# Fitting an antibody to a methyltransferase DNA-binding domain protein

The target is a bacterial protein containing a methylated-DNA-[protein]-cysteine S-methyltransferase DNA-binding domain. The binder is an antibody Fv with a heavy chain (HC) and a light chain (LC), each numbered sequentially rather than by an antibody scheme.

Target sequence: MVDQDVLVERVLRAVEQVPPGRVVSYGDLAGLVGIGPRQVGSLMRHWGANVAWWRVTNHAGDFPADLLARARPHWEREGIEVKPNGLGCRIAAYRVDLEQLARDYACATDGLGGSDTAG

Starting design: VH: QVQLVQSGAEVKKPGASVKVSCKASGYTFIYAIINWVRQATGQGLEWMGWMYPHDGQTGYAQKFQGRVTMTRNTSISTAYMELSSLRSEDTAVYYCAREEEPQLFDEDLGMDVWGQGTTVTVSS VL: QSVLTQPPSVSAAPGQKVTISCSGSSSNIGLWEVYWYQQLPGTAPKLLIYSNNNRPSGIPDRFSGSKSGTSATLGITGLQTGDEADYYCGTNDSSLLTSVVFGGGTKLTVL

Backbone model:
């Protein structure tokens, strides 16, 4: 059995380990937590407002226009620049160190149960 | 425009393996998930697993763990599903289906584009 | 096999309305968004409703979806003979890690 509260905490704590000025994709989070990207999307939709959601982008580094407008003040403060096409950031330039993220995530979720099958 | 085209029908004997291909066009292949779903004659839909083409990451339904392998070749925008140790119960139509990456705070479309299906018949 | 329960068949006359139920549990419909797929005879499934109650482009508004608690409902009004198909609900299930589950399907006959 997978406890919803534990799964939510795993996703939110993973986002919390992303440092200012860095970004991560939905696919990166899915791999880290060991769940599907649609499950990550659903959890972020319901609970993501309480963490640095502006550090979570799609694989291209993009947001929908209304979310980008909301993310820009945070990006400006953290030094994340909008790429020339105006849709988001150059994710390759800002992607978090995934090996370090995995270590920080493991530490931050030590003692939680639930789904942790990240490979 | 967005299209998934699958390989042709297969006839196999019990104990063999089958590999079904699914060629994508009309979108950026590596940014969407490919699901595999099968349907035995006169039966419902059964999800087998997903594969994320960007890095080859997979998640398999428990029933198929150990018998299924989902892979891709990104240079030709093609996903593959291989099912080994075939039994007569594996006779079914096998579908690939695309699922776009989720958007923050937006609703997911789910499996919005499906291939035409590949009939696999397992008989002795 | 089928974690989600649907009636095996429903029928109604052209122009009438029908509903198709999908019953699940707190680990699936209770937590996750519900999707509906239409499968016309001899064809692949087609997305009909996504995220409980939204229609993709090209799906007429006589198709509707709703969700309450651990159950979901597909509604179809103004039935046409072209609506004769199998209908499946689908969602995620938290008790089965990274798993999609479908209902057993409902055959709609338009008489």
């Amino acid at each position: 059995m997978v406890d919803q509260d534990v799964l939510v905490e795993r996703v939110l704590r993973a986002v919390e380990q992303v440092p200012p000025g860095r970004v991560v994709s939905y696919g990166d989070l899915a791999g880290l937590v060991g769940i599907g990207p649609r499950q990550v999307g659903s959890l972020m939709r319901h609970w993501g407002a309480n963490v640095a959601w502006w550090r979570v982008t799609n694989h291209a580094g993009d947001f929908p226009a209304d979310l980008l407008a909301r993310a820009r003040p945070h990006w400006e403060r953290e030094g994340i620049e909008v790429k020339p096409n105006g849709l988001g950031c150059r994710i390759a330039a800002y992607r978090v160190d995934l090996e370090q993220l995995a270590r920080d995530y493991a530490c931050a979720t030590d003692g939680l149960g639930g789904s942790d099958t990240a490979g | 425009q967005v299209q998934l085209v699958q390989s042709g029908a297969e006839v196999k004997k019990p104990g063999a393996s089958v590999k079904v291909s699914c060629k994508a066009s009309g979108y950026t292949f590596i940014y969407a998930i490919i699901n595999w779903v099968r349907q035995a004659t006169g039966q419902g839909l059964e999800w087998m697993g997903w594969m994320y083409p960007h890095d080859g990451q997979t998640g398999y339904a428990q029933k198929f763990q150990g018998r299924v392998t989902m892979t891709r070749n990104t240079s030709i925008s093609t996903a593959y599903m291989e099912l080994s140790s075939l039994r007569s119960e594996d006779t079914a139509v096998y579908y690939c289906a695309r699922e776009e990456e989720p958007q923050l705070f937006d609703e997911d479309l789910g499996m919005d584009v499906w291939g035409q299906g590949t009939t696999v018949t397992v008989s002795s | 096999q089928s974690v989600l329960t649907q009636p095996p068949s429903v029928s109604a006359a052209p122009g009438q309305k029908v509903t198709i139920s999908c019953s699940g549990s707190s680990s699936n419909i209770g937590l996750w968004e519900v999707y509906w797929y239409q499968q016309l005879p001899g064809t692949a499934p087609k997305l009909l409703i996504y995220s409980n109650n939204n229609r993709p482009s090209g799906i007429p508004d006589r198709f509707s979806g709703s969700k309450s608690g651990t159950s979901a409902t597909l509604g179809i009004t103004g039935l046409q003979t072209g609506d004769e198909a199998d209908y499946y609900c689908g969602t995620n299930d938290s008790s089965l890690l990274t798993s999609v589950v479908f209902g057993g399907g409902t055959k709609l006959t338009v008489l």

The site on the target centers on a helical stretch bearing Pro37, Arg38, Ser42, Leu43 and Arg45. Around it lie Gln4 and Leu7 near the N-terminus, the aromatic Tyr26 and Trp53, and a loop carrying His59 and Pro64. All structures and outcomes here are computed, and none has been checked by experiment.

## 1. HC Phe105Ile + LC Ser94Asp

HC Phe105, in CDR-H3, rests against target Gly48, Trp53 and Leu67, while LC Ser94, in CDR-L3, grazes target Val2. The pair is predicted to impair binding, so the starting design stays. The candidate cannot be placed reliably on the target, leaving its contacts unknown. Losing the aromatic ring is a plausible cause, but the two substitutions cannot be judged separately.

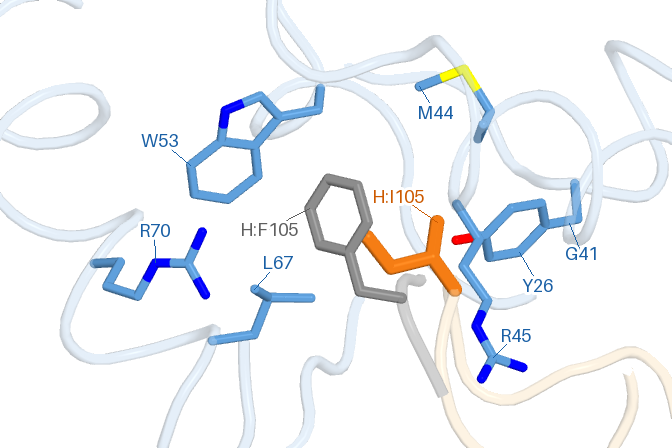
HC Phe105Ile, with the old side chain in gray, the new one in orange, and target residues including Met44, Trp53 and Leu67 in blue. Dashes in these pictures mark polar contacts in a single prediction; the text counts only contacts that most of the models share.

## 2. LC Leu31Phe

LC Leu31, in CDR-L1, lies against target Gln4. With phenylalanine the modelled interface improves greatly, making this the best design so far. The ring keeps Gln4 and reaches target Leu43 and Trp47, probably covering nonpolar surface that leucine leaves open. Elsewhere, LC Ser94 and the LC Ser26 backbone gain hydrogen bonds to Gln4, and HC Tyr52 meets target Gly27.

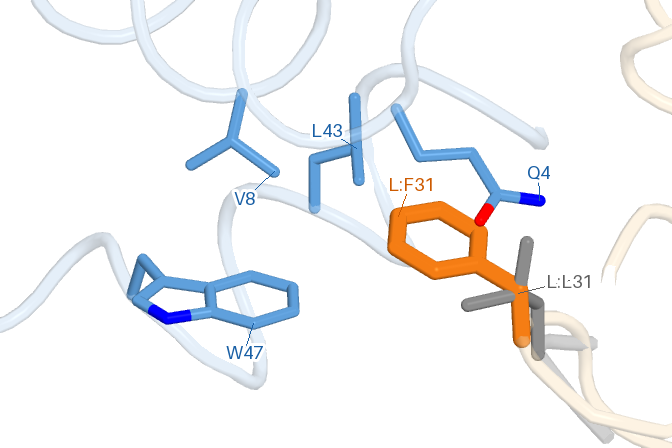
LC Leu31Phe with target Gln4, Val8, Leu43 and Trp47.

## 3. HC Asp106Leu

HC Asp106, in CDR-H3, hydrogen-bonds to target Arg45 through its backbone. The candidate is about level by the score and is not carried forward. Leucine preserves that bond, which needs no particular side chain, and adds a contact with target Pro64 that brings no evident gain here.

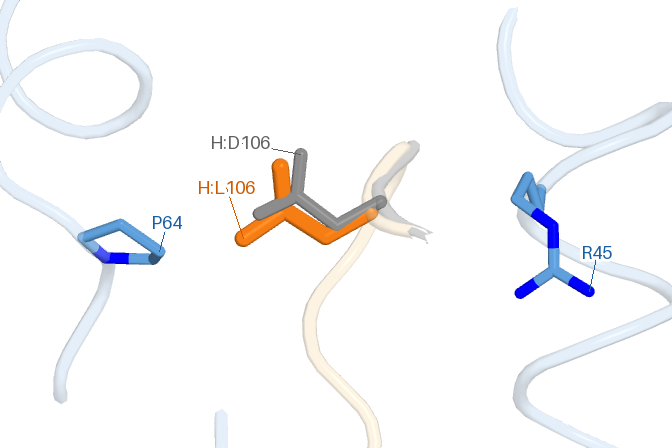
HC Asp106Leu beside target Arg45 and Pro64.

## 4. LC Glu33Gln

In CDR-L1, LC Glu33 makes a hydrogen bond to target Ser42 and a salt bridge with target Arg45. The substitution is computed to be unfavorable and is dropped. Glutamine only brushes those residues and target His46. Since it is nearly the same size as glutamate, the missing negative charge is the likely cause.

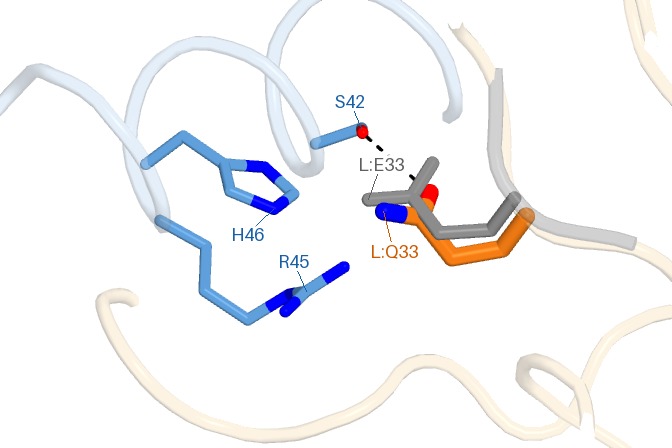
LC Glu33Gln with target Ser42, Arg45 and His46.

## 5. HC Glu101Leu

HC Glu101, in CDR-H3, touches target Asn58 and hydrogen-bonds to both the backbone and side chain of target His59. The modelled interface deteriorates, so glutamate stays. Leucine lies against target Pro37 instead, and neighboring HC Pro102 loses its contacts with target Tyr26 and Pro37. A hydrocarbon side chain cannot make those hydrogen bonds, and their loss may shift this part of the antibody loop.

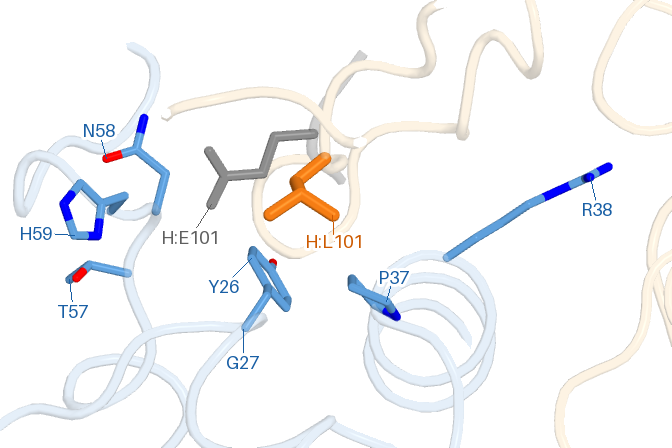
HC Glu101Leu among target residues including Tyr26, Pro37, Asn58 and His59.

## 6. LC Val100Asp

LC Val100, in CDR-L3, makes only glancing contact with target Arg38. Aspartate is predicted to improve binding and joins LC Phe31 in the best design so far. It forms a salt bridge with Arg38, so the gain probably comes from placing a complementary charge where there was a nonpolar group.

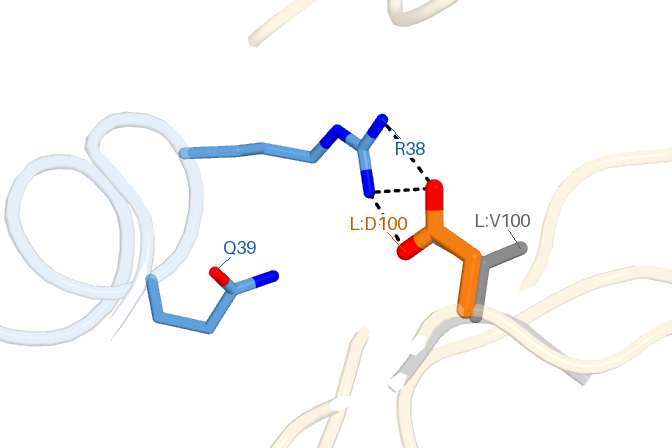
LC Val100Asp near target Arg38 and Gln39.

## 7. LC Asp100Ser

This candidate replaces the new LC Asp100, salt-bridged to target Arg38, with serine. It is inferior by the score, and aspartate is retained. Serine still hydrogen-bonds to Arg38, but the charge pairing is gone and HC Asp108 no longer lies against that arginine. Together with valine, this suggests that the position rewards negative charge more than polarity alone.

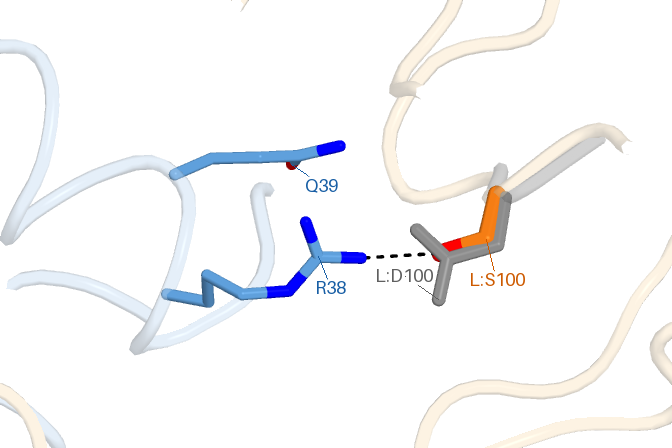
LC Asp100Ser near target Arg38 and Gln39.

## 8. HC Ile33Met + LC Ser26Tyr

HC Ile33, in CDR-H1, contacts target Pro37, and LC Ser26, in CDR-L1, makes a backbone hydrogen bond to target Gln4. Predicted binding is essentially unchanged, and neither substitution is kept. Methionine still meets Pro37, while tyrosine retains the backbone bond and also leans on Gln4. Each seems to do its predecessor's job, though opposing effects could cancel.

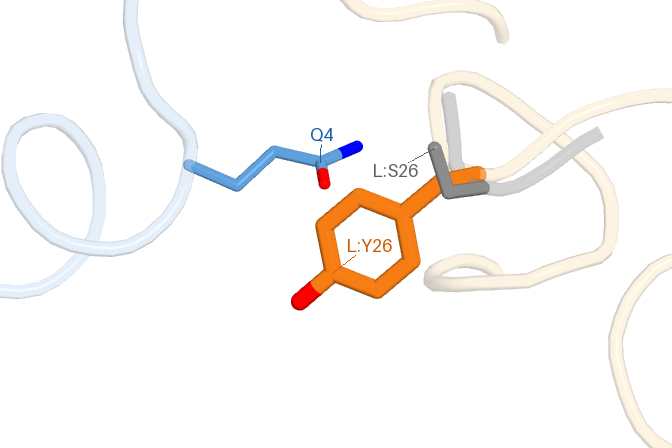
LC Ser26Tyr beside target Gln4.

## 9. LC Ser27Met

LC Ser27, also in CDR-L1, scarcely reaches target Gln4. The substitution is computed to be roughly neutral, so serine remains. Methionine only skims target Met1, Val2 and Gln4, suggesting that its extra length finds nowhere to settle.

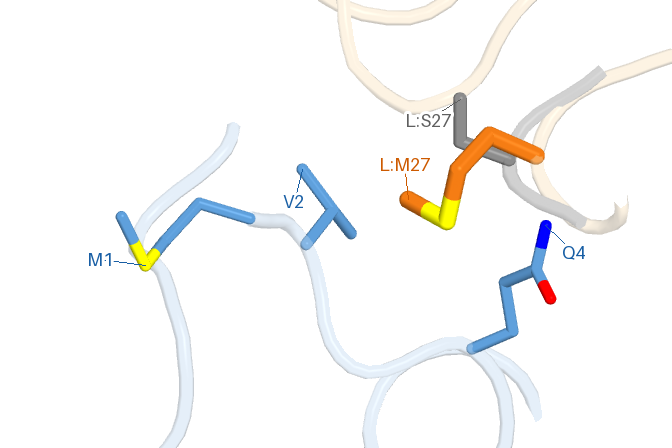
LC Ser27Met with target Met1, Val2 and Gln4.

## 10. HC Tyr52His + HC Glu107Asp

HC Tyr52, in CDR-H2, sits against target Gly27, and HC Glu107, in CDR-H3, against target Arg45. The modelled interface holds about steady, and the pair is set aside. Histidine contacts target His59 instead, while aspartate forms a salt bridge with Arg45. The contacts do not explain why that bridge yields no net benefit.

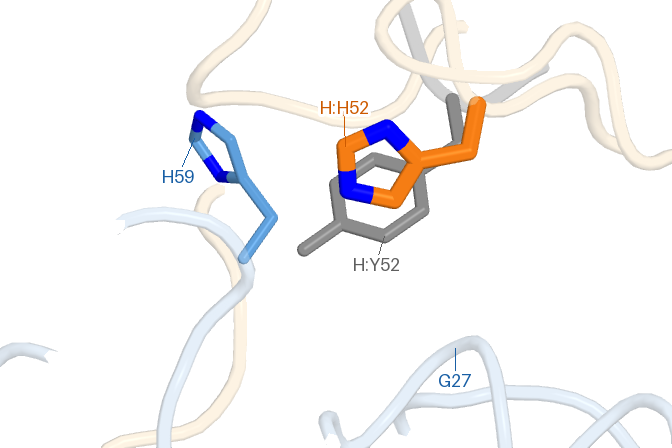
HC Tyr52His with target Gly27 and His59.

## 11. LC Trp32Ser

LC Trp32, in CDR-L1, spreads across target Leu7, Gln39, Ser42 and Leu43. Serine is predicted to impair binding and is discarded. It makes no lasting contact with the target, and LC Ser94 loses its packing against target Gln4. Serine is presumably too small to span the surface that the indole ring covers.

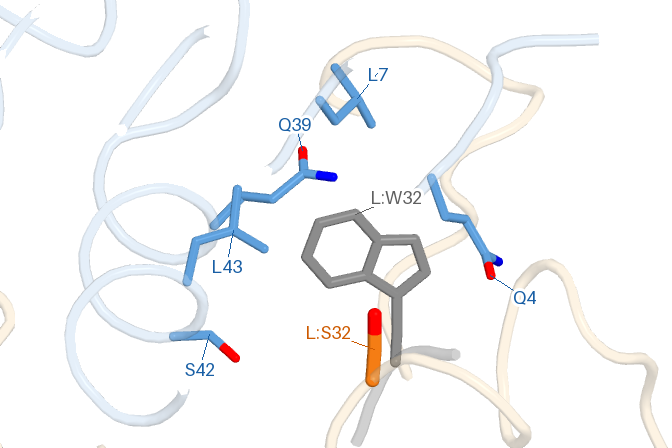
LC Trp32Ser with target Gln4, Leu7, Gln39, Ser42 and Leu43.

## 12. HC Tyr52Leu + HC Asp106Leu

HC Tyr52 touches target Gly27, and the HC Asp106 backbone hydrogen-bonds to target Arg45. Superior by the score, this candidate becomes the best design so far. HC Leu52 meets target Pro37, while HC Leu106 keeps the backbone bond and adds target Pro64. HC Phe105 also gains target Met44, although HC Glu99 loses its packing against target Arg38.

Leucine against a proline ring is a good nonpolar match, which may explain the gain. The neutral result in candidate 3 points toward HC Leu52 or the combination, but that background differs and Tyr52Leu is never tested alone.

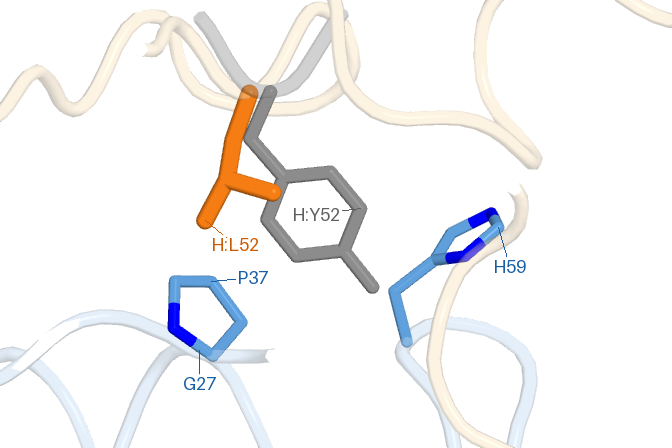
HC Tyr52Leu with target Gly27, Pro37 and His59.

## 13. LC Ser27Ile

LC Ser27 still has only marginal contact with target Gln4. Isoleucine makes little difference to predicted binding and is not adopted. It fits more closely against Gln4, but LC Asn92 loses a hydrogen bond to target Gln39, and the two changes may offset each other.

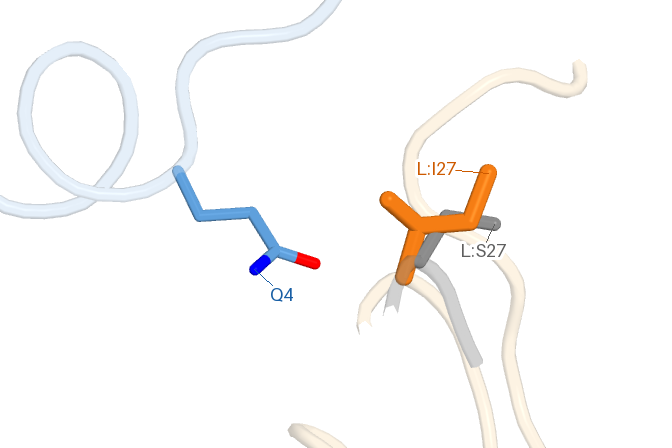
LC Ser27Ile beside target Gln4.

## 14. LC Trp32Asp

Here aspartate replaces LC Trp32, which covers target Leu7, Gln39, Ser42 and Leu43. The change is computed to be unfavorable, so tryptophan stays. Aspartate offers just a hydrogen bond to Ser42. HC Glu99 regains its packing against target Arg38, but HC Tyr31 loses target Ala60 and LC Ser94 loses target Gln4. As with serine, a small polar group seems unable to replace a broad ring.

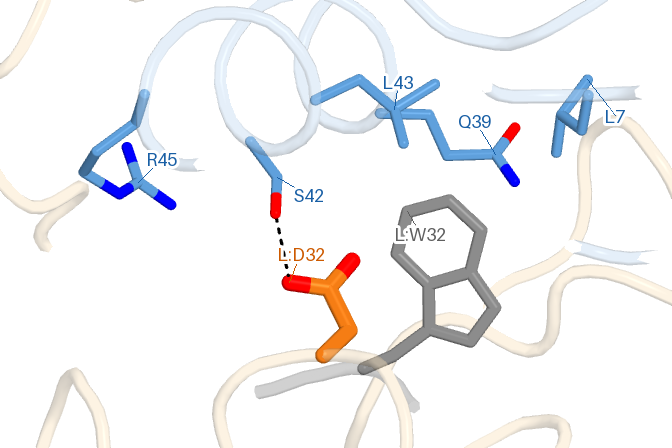
LC Trp32Asp with target Leu7, Gln39, Ser42, Leu43 and Arg45.

## 15. HC Tyr31Thr

HC Tyr31, in CDR-H1, rests on target His59 and Ala60. By the score, this candidate roughly ties the best design so far, which stands. Threonine keeps only His59, suggesting that the ring and its reach to Ala60 add little.

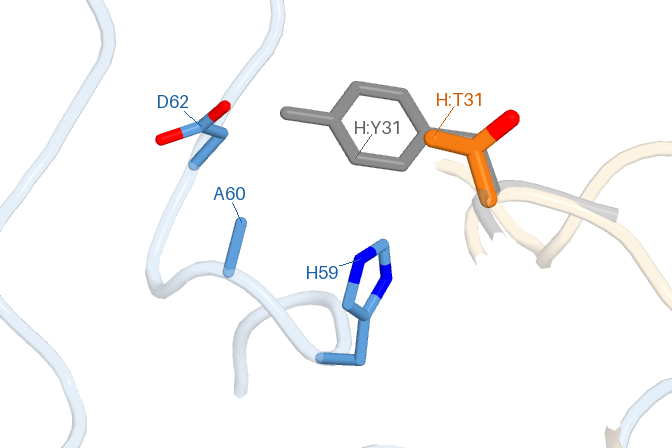
HC Tyr31Thr with target His59, Ala60 and Asp62.

## The final design

Candidate 12 is the best overall, and its confidently modelled interface is far superior to the starting one by the score. It carries HC Tyr52Leu + HC Asp106Leu + LC Leu31Phe + LC Val100Asp.

Final sequence: VH: QVQLVQSGAEVKKPGASVKVSCKASGYTFIYAIINWVRQATGQGLEWMGWMLPHDGQTGYAQKFQGRVTMTRNTSISTAYMELSSLRSEDTAVYYCAREEEPQLFLEDLGMDVWGQGTTVTVSS VL: QSVLTQPPSVSAAPGQKVTISCSGSSSNIGFWEVYWYQQLPGTAPKLLIYSNNNRPSGIPDRFSGSKSGTSATLGITGLQTGDEADYYCGTNDSSLLTSDVFGGGTKLTVL

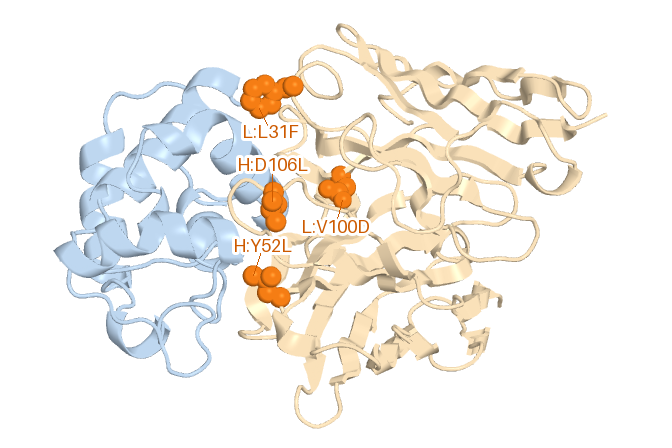
The whole final complex, with the target in pale blue, the binder in pale orange, and side chains that differ from the start as orange spheres.

## What this target wants from a binder

The predictions favor large aromatic side chains at LC 31 and 32, covering the surface around target Leu7 and Leu43. They also favor acidic residues with specific partners: LC Glu33 for target Ser42 and Arg45, LC Asp100 for target Arg38, and HC Glu101 for target His59.

The heavy chain adds nonpolar packing. HC Leu104 and Phe105 occupy the modelled patch around target Met44, Trp53 and Leu67, though neither is varied alone. Leucines at HC 52 and 106 are favored as a pair, against target Pro37 and Pro64.

The predictions argue against putting a small polar residue at LC 32, removing the charge from those acidic residues and, less certainly, replacing the HC Phe105 ring. LC 27 and HC 31 tolerate the substitutions tried but gain nothing from them. An extra contact does not by itself improve predicted binding, so judge each one alongside what changes elsewhere in the interface.